User: The target is a DUF2188 domain-containing protein from Solirubrobacterales.

Target sequence: MSAREAKMGQPMYDVIFIDSQGDETPLAQHVSDRDDAAAVAKHEAAERGVGRMVLPGSSKLPNCVCVVPVVSEAA

Starting antibody Fv, numbered sequentially along each chain: VH: QVQLVQSGAEVKKPGASVKVSCKAFGYTSTGYVIHWVRQAPGQGLEWVGWIRFNNGETSYAQKFQGRVTMTRDTSISTAYMELSRLRSDDTAVYYCARVDESSSQEFQSWGQGTMVTVSS VL: DIQMTQSPSSVSASVGDRVTIACQASQYVYSFLNWYQQRPGKAPQLLIYKASNLQSGVPSRFSGSGSGTDFTLTINSLQPEDFATYYCQQPLNYPSTFGGGTKLEIK

Folding the sequences together gives this model.
Amino acid sequence: MSAREAKMGQPMYDVIFIDSQGDETPLAQHVSDRDDAAAVAKHEAAERGVGRMVLPGSSKLPNCVCVVPVVSEAA
Amino acid sequence: QVQLVQSGAEVKKPGASVKVSCKAFGYTSTGYVIHWVRQAPGQGLEWVGWIRFNNGETSYAQKFQGRVTMTRDTSISTAYMELSRLRSDDTAVYYCARVDESSSQEFQSWGQGTMVTVSS
Amino acid sequence: DIQMTQSPSSVSASVGDRVTIACQASQYVYSFLNWYQQRPGKAPQLLIYKASNLQSGVPSRFSGSGSGTDFTLTINSLQPEDFATYYCQQPLNYPSTFGGGTKLEIK
Repeated sequence: MSAREAKMGQPMYDVIFIDSQGDETPLAQHVSDRDDAAAVAKHEAAERGVGRMVLPGSSKLPNCVCVVPVVSEAA
Repeated sequence: QVQLVQSGAEVKKPGASVKVSCKAFGYTSTGYVIHWVRQAPGQGLEWVGWIRFNNGETSYAQKFQGRVTMTRDTSISTAYMELSRLRSDDTAVYYCARVDESSSQEFQSWGQGTMVTVSS
Repeated sequence: DIQMTQSPSSVSASVGDRVTIACQASQYVYSFLNWYQQRPGKAPQLLIYKASNLQSGVPSRFSGSGSGTDFTLTINSLQPEDFATYYCQQPLNYPSTFGGGTKLEIK
């Protein structure tokens, strides 16, 4: 419980595949644990034979599996 | 300890709309998502969509796109699901469920369910 | 969409028995797999998250295992309160999808 509460307000992560044409395919959505997102990206990139980009500061590149931070804002 | 309480059962005619509410009681943070899941009589669970409580962002299953609208009122800690152009196969118990943003996307707390019956 | 297939759809068992329930995903879901228990007339309740982690308050006779596409829920030494329907769920990608359920009935 308290470890999960300590993570409240931290960014979530999406993992996306960007093909050679720049088209995006979601592979995992709203993953709260950064290490889980990185593990998905590692596996997907290896399966596809492409590079991967991991947070923070990553820019989207074609032929890449990207871990992208998703931050909610108060409405 | 969060408790979700839903509005009461509804009986509707085909073509009508229904709006179900889901109010949170107890300890609540702003970092959570309300999912809506329905269950037709004698059937399994079907995901309808979610609303992020603090900013109102939504995502809907394609099957419901164009017929469902999810909203929330942060001042009373309440989420809403409105389903329009009802059909008889929309007859189901509609559940709201809470996911904390720090979790592994598991539905930790569930409302008691709202039976929506669509009949002529 | 990721389809989730549960087997068996129903099982009859006696108090004290060991029961296993299988869940198979149509795509690789890593360890993103949750299990829920639904007693008749009640909302579902979370049992297991991330394939093998017991939710707080869940008895240790429940366990989960598996990764990738094949997952198992095991109930050791069944108790009367365990007769319910069990659902698996993948929360990896939207739409989040559930298995068809496994109804556990008293023999």

Reply: All structures and binding effects discussed here are computed predictions, not measurements.

User: How does light-chain Tyr30→Lys + Leu92→Trp + Tyr94→Gln fare against the starting baseline?

Reply: It is predicted to fare far worse. Originally, Tyr30 packs against target Val40, His43 and Glu44, Leu92 against target Ala28, and Tyr94 against target Gln29 and His30. The mutant has no reliable pose, so disrupted packing is only an inference.

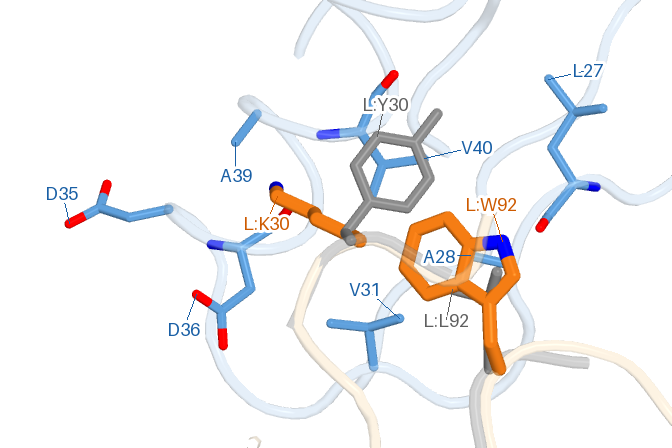
Light-chain Leu92→Trp + Tyr30→Lys overlaid on the earlier pose near target Ala28 and Val40, with old side chains gray, new ones orange and target residues blue. The close-ups each come from a single predicted structure, whose polar contacts are dashed; some don't hold up in repeat predictions, and the text doesn't count them.

User: Does heavy-chain Asn54→Gly + Glu101→Leu + Gln108→Asp with light-chain Asn93→Phe bind more tightly or more loosely?

Reply: More loosely, by prediction. Asn54 and Glu101 hydrogen-bond to target Ser72, and Asn93 to the target Pro26 backbone; Gln108 has no steady contact. The replacement side chains cannot make those bonds, which may matter, though the new pose is uncertain.

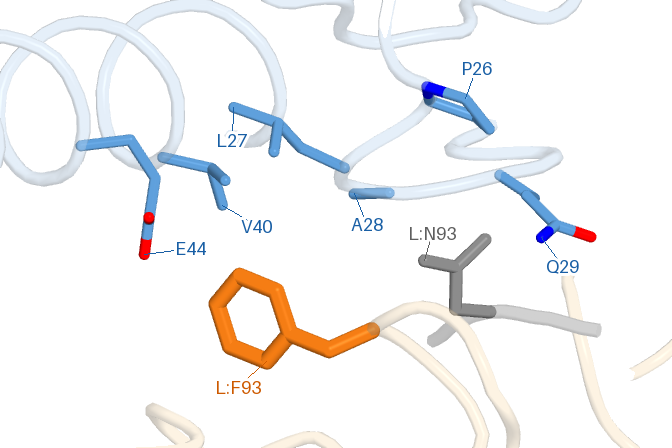
Light-chain Asn93→Phe near target Pro26, Leu27 and Gln29.

User: What's the verdict on heavy-chain Asn54→Tyr + Glu101→Tyr + Ser104→Pro with light-chain Pro91→Ser?

Reply: Unfavourable, with weaker predicted binding. Bulky rings replace both hydrogen-bond partners of target Ser72, while Ser104 and Pro91 only graze the target beforehand. Without a dependable pose, the cause stays open.

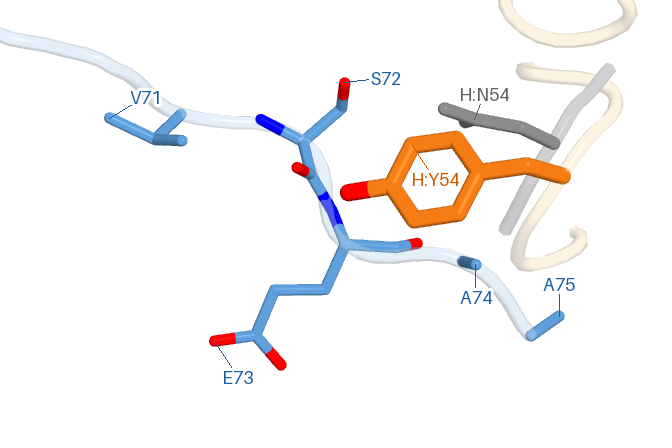
Heavy-chain Asn54→Tyr overlaid on the earlier pose near target Ser72 and Ala75.

User: Which way does heavy-chain Arg52→Glu + Asn54→Gly with light-chain Asn93→Phe + Tyr94→Phe move affinity?

Reply: Downward; predicted affinity drops. Arg52 and Tyr94 hydrogen-bond to target His30, and the asparagines to target Ser72 and Pro26. Losing several polar contacts together may hurt, but the mutant cannot be placed reliably.

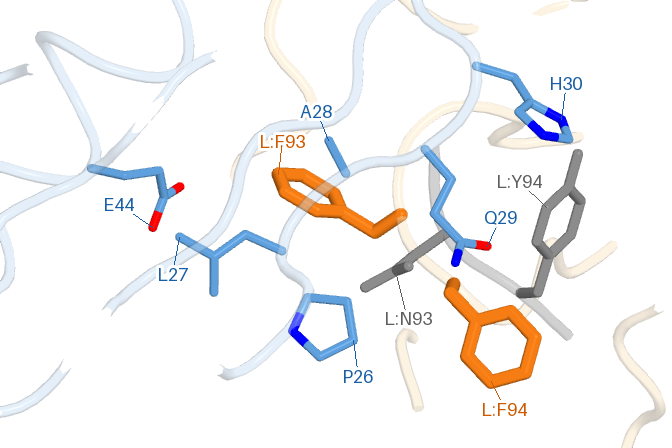
Light-chain Asn93→Phe + Tyr94→Phe near target Pro26, Gln29 and His30.

User: How does binding shift, if at all, with heavy-chain Ser29→Phe + Glu101→Leu and light-chain Tyr94→Phe?

Reply: It shifts upward in the prediction, making this the baseline. Phe94 loses the hydrogen bond to target His30 but keeps its packing and its backbone bond to target Gln29. Leu101 gives up target Met12 and Ser72, and position 29 has no steady contact either way. These contacts don't explain the gain.

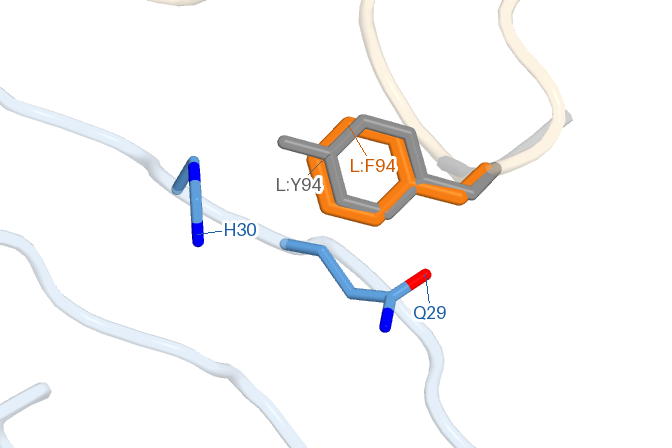
Light-chain Tyr94→Phe beside target Gln29 and His30.

User: How does heavy-chain Leu101→Gly with light-chain Asn93→Phe + Phe94→Tyr fare?

Reply: Far worse, by prediction. Leu101 has no steady contact to lose, Phe93 cannot keep asparagine's bond to target Pro26, and Tyr94 returns a hydroxyl to the ring beside target His30. The pose is unresolved, and no swap can be singled out.

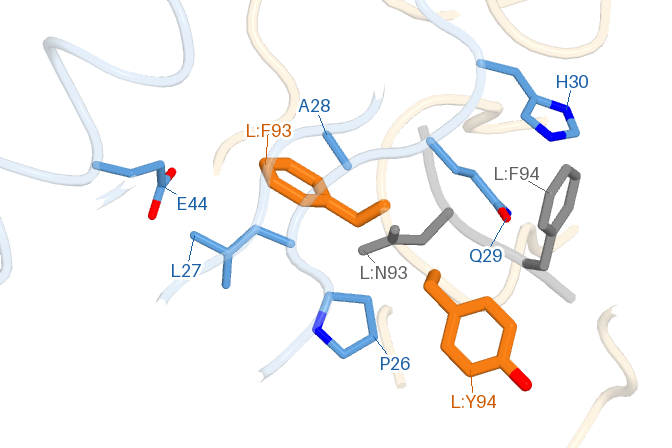
Light-chain Asn93→Phe + Phe94→Tyr near target Pro26, Gln29 and His30.

User: Does heavy-chain Ser104→Pro bind more tightly or more loosely?

Reply: Neither; it is expected to bind about as well, so serine stays. Proline trades hydrogen bonds to target Ser32 for packing against target Met12, His30 and Ser32. Neighbours gain packing too, while light-chain Lys50 loses a salt bridge to target Asp33. Gains and losses plausibly cancel.

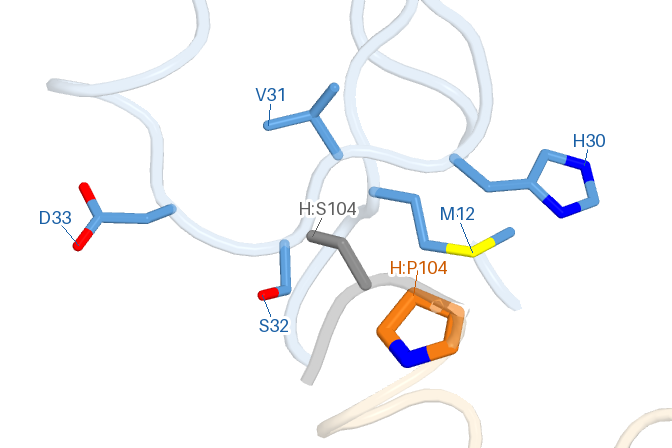
Heavy-chain Ser104→Pro beside target Met12, His30 and Ser32.

User: What's the verdict on heavy-chain Leu101→Glu?

Reply: Favourable: predicted binding improves, and this becomes the baseline. Glutamate rests against target Met12, where leucine has no steady contact. The pose shifts: heavy-chain Arg52 gains contacts with target His30 and Val71, while heavy-chain Ser104 loses its bonds to target Ser32. The benefit may therefore be partly indirect.

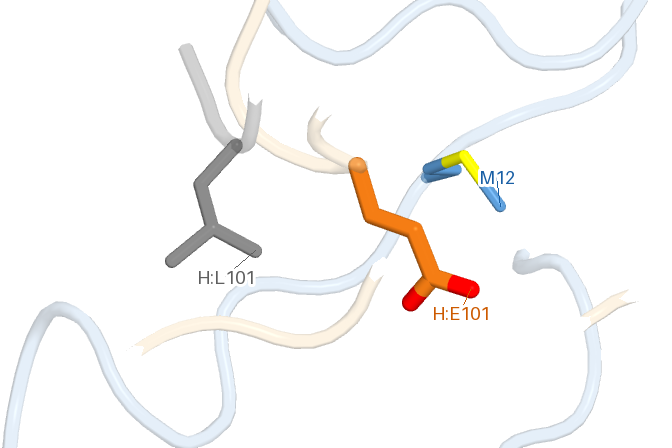
Heavy-chain Leu101→Glu near target Met12, with the old binder overlaid on the new pose.

User: Which way does light-chain Phe94→Tyr move affinity?

Reply: Sharply downward, by prediction. Tyrosine keeps the ring's contacts and adds a hydrogen bond to target His30, but heavy-chain Arg52 stops packing against that histidine. In this setting, the added bond may not repay the disturbance around it.

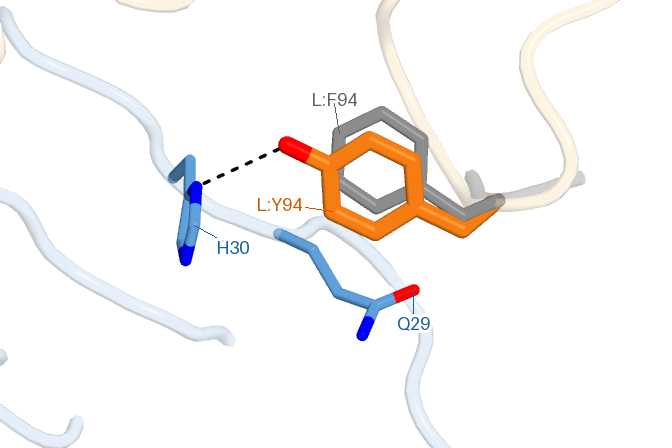
Light-chain Phe94→Tyr beside target Gln29 and His30.

User: How does binding shift with light-chain Tyr30→Asn?

Reply: Modelled binding shifts far downward. Tyrosine lies against target Val40 and His43 and hydrogen-bonds to His43 and Glu44. Asparagine keeps only Val40, apparently too short to span this stretch of helix.

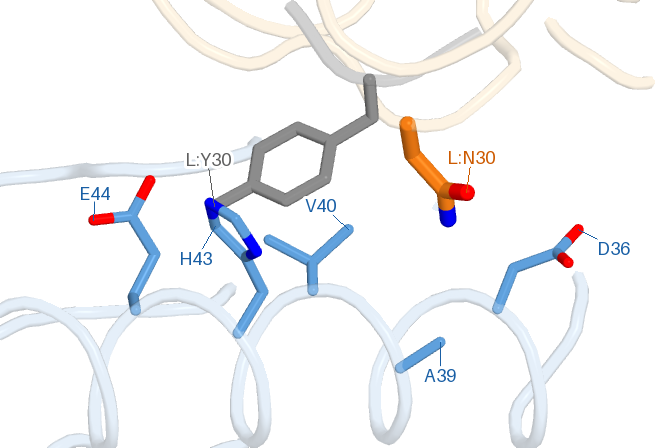
Light-chain Tyr30→Asn near target Val40, His43 and Glu44.

User: How does light-chain Leu92→Tyr fare?

Reply: It is predicted to fare far worse. Leucine sits against target Ala28 and pairs backbone to backbone with target Gln29. No trustworthy pose emerges, but the larger ring may crowd that strand and break the pairing.

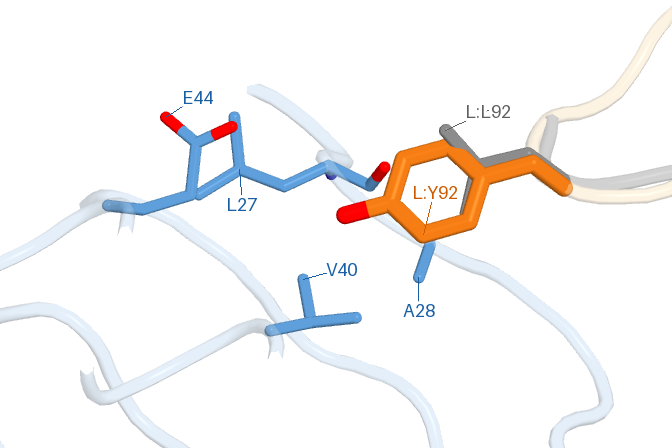
Light-chain Leu92→Tyr overlaid on the earlier pose near target Leu27 and Ala28.

User: Does heavy-chain Gln105→Thr with light-chain Asn93→Phe + Phe94→Gly bind more tightly or more loosely?

Reply: Far more loosely, by prediction. Gln105 and Asn93 bond to the target backbone at His30 and Pro26, while Phe94 covers target Gln29 and His30. Losing those bonds and that ring could release the strand, though the new pose is uncertain.

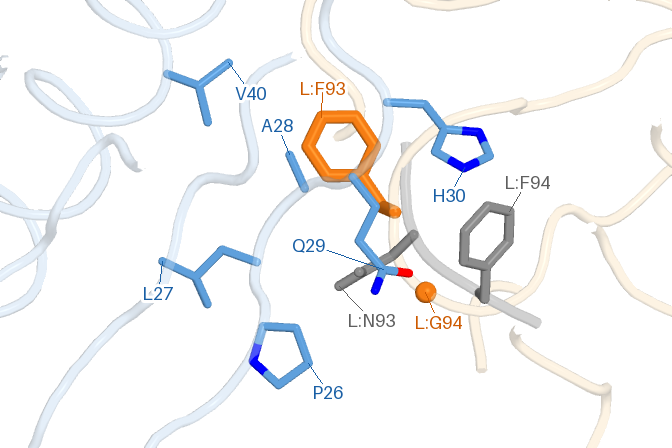
Light-chain Asn93→Phe + Phe94→Gly near target Pro26, Gln29 and His30.

User: What's the verdict on heavy-chain Asn54→Ser + Asn55→Gly with light-chain Tyr30→Phe + Phe94→His?

Reply: Unfavourable, with much weaker predicted binding. The asparagines have little contact to lose. Phe30 lacks the hydroxyl for bonding to target His43 and Glu44, and His94 makes the ring facing target Gln29 and His30 more polar. Either could hurt; no reliable pose settles it.

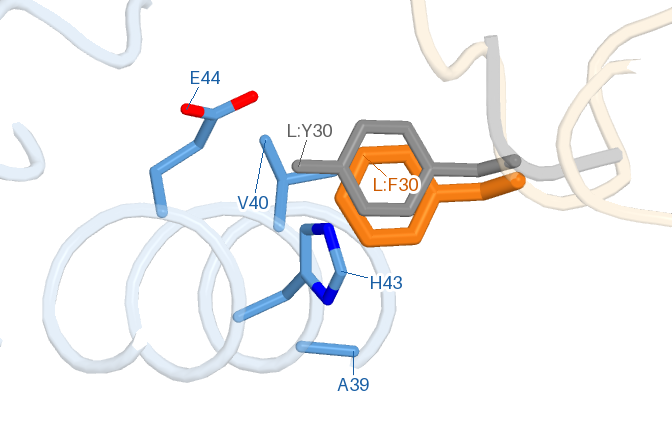
Light-chain Tyr30→Phe near target Val40, His43 and Glu44.

User: Which way does heavy-chain Phe29→Gly + Asn55→Arg with light-chain Phe94→Tyr move affinity?

Reply: Downward; predicted affinity drops steeply. Arg55 turns a glancing contact into a salt bridge with target Glu73 and a bond to the target Val71 backbone. However, Gly29 loses packing against target Met8, and as Tyr94 bonds to target His30, heavy-chain Arg52 again loses its packing there. The losses seem to dominate.

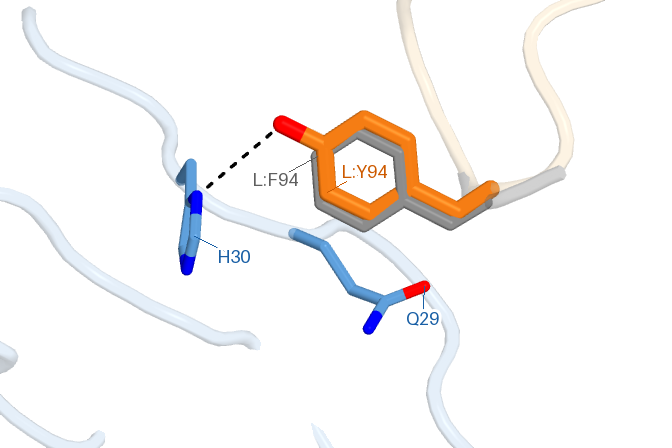
Light-chain Phe94→Tyr beside target Gln29 and His30.

User: How does binding shift with heavy-chain Val33→Tyr and light-chain Pro91→Ser + Asn93→Met + Phe94→Tyr?

Reply: Predicted binding shifts upward, giving a new baseline. Tyr33 packs against target Met12 and His30, whereas valine merely brushes His30. Met93 trades a hydrogen bond for packing against target Pro26 and Leu27, and Ser91, like proline, only grazes target Gln29. Heavy-chain Ser104 gains bonds to target His30 and Ser32.

Tyr94 again bonds to target His30 while heavy-chain Arg52 loses contact with it. The added packing may offset or accommodate that change, but no single swap can take the credit.

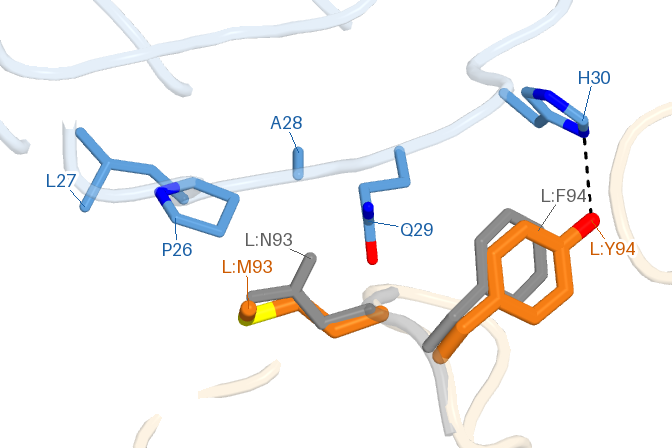
Light-chain Asn93→Met + Phe94→Tyr near target Pro26, Leu27 and His30.

User: How does heavy-chain Ser104→Pro + Gln105→Arg with light-chain Phe32→Tyr fare?

Reply: Far worse, by prediction. Pro104 replaces hydrogen bonds to target His30 and Ser32 with packing, Arg105 loses the bond to the target Gln29 backbone, and Tyr32 only skims target Val31 and Val40, where phenylalanine packs. Proline alone is neutral on an earlier baseline, which tentatively implicates the other swaps.

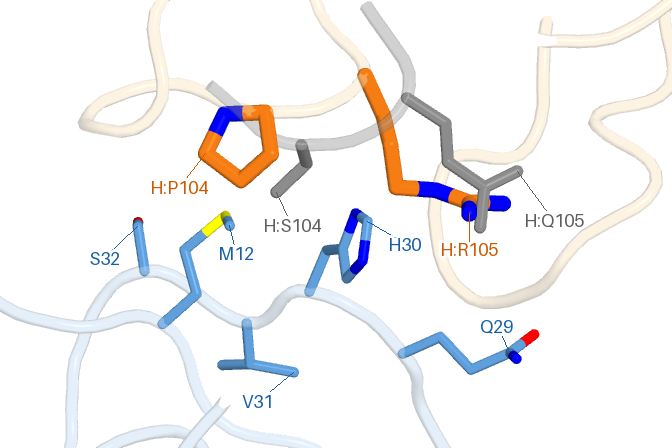
Heavy-chain Ser104→Pro + Gln105→Arg near target Gln29, His30 and Ser32.

User: Which design ranks best overall?

Reply: The one differing from the start by heavy-chain Ser29→Phe + Val33→Tyr and light-chain Pro91→Ser + Asn93→Met. It is predicted to bind far better than the start, with a confidently modelled interface.

Its sequence: VH: QVQLVQSGAEVKKPGASVKVSCKAFGYTFTGYYIHWVRQAPGQGLEWVGWIRFNNGETSYAQKFQGRVTMTRDTSISTAYMELSRLRSDDTAVYYCARVDESSSQEFQSWGQGTMVTVSS VL: DIQMTQSPSSVSASVGDRVTIACQASQYVYSFLNWYQQRPGKAPQLLIYKASNLQSGVPSRFSGSGSGTDFTLTINSLQPEDFATYYCQQSLMYPSTFGGGTKLEIK

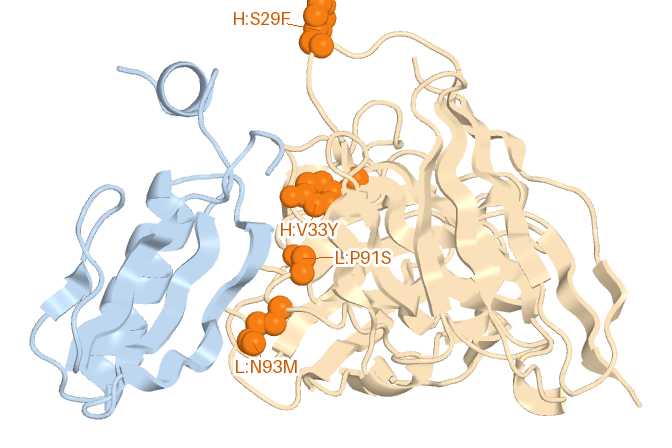
The final complex, with target pale blue, binder pale orange and side chains differing from the start as orange spheres.

User: What does this target want from a binder?

Reply: On the light chain, the predictions favour Tyr30 reaching target His43 and Glu44, Phe32 against target Val31 and Val40, and Lys50 pairing with target Asp36. Along the target strand from Pro26 to His30, they favour light-chain Leu92, flexible, hydrophobic Met93 and an aromatic ring at 94. Phenylalanine wins the direct comparison there, although the best combination carries tyrosine.

On the heavy chain, they favour aromatic Tyr33 and Trp50 around target His30, with Arg52, Ser104 and Gln105 hydrogen-bonding to the target backbone, and glutamate over leucine at 101.

They disfavour shortening light-chain Tyr30 or putting a bulky ring at light-chain 92. Light-chain Phe93 appears only in losing mutants, though never alone. Avoid trading established packing for an extra hydrogen bond or salt bridge on the assumption that it must help.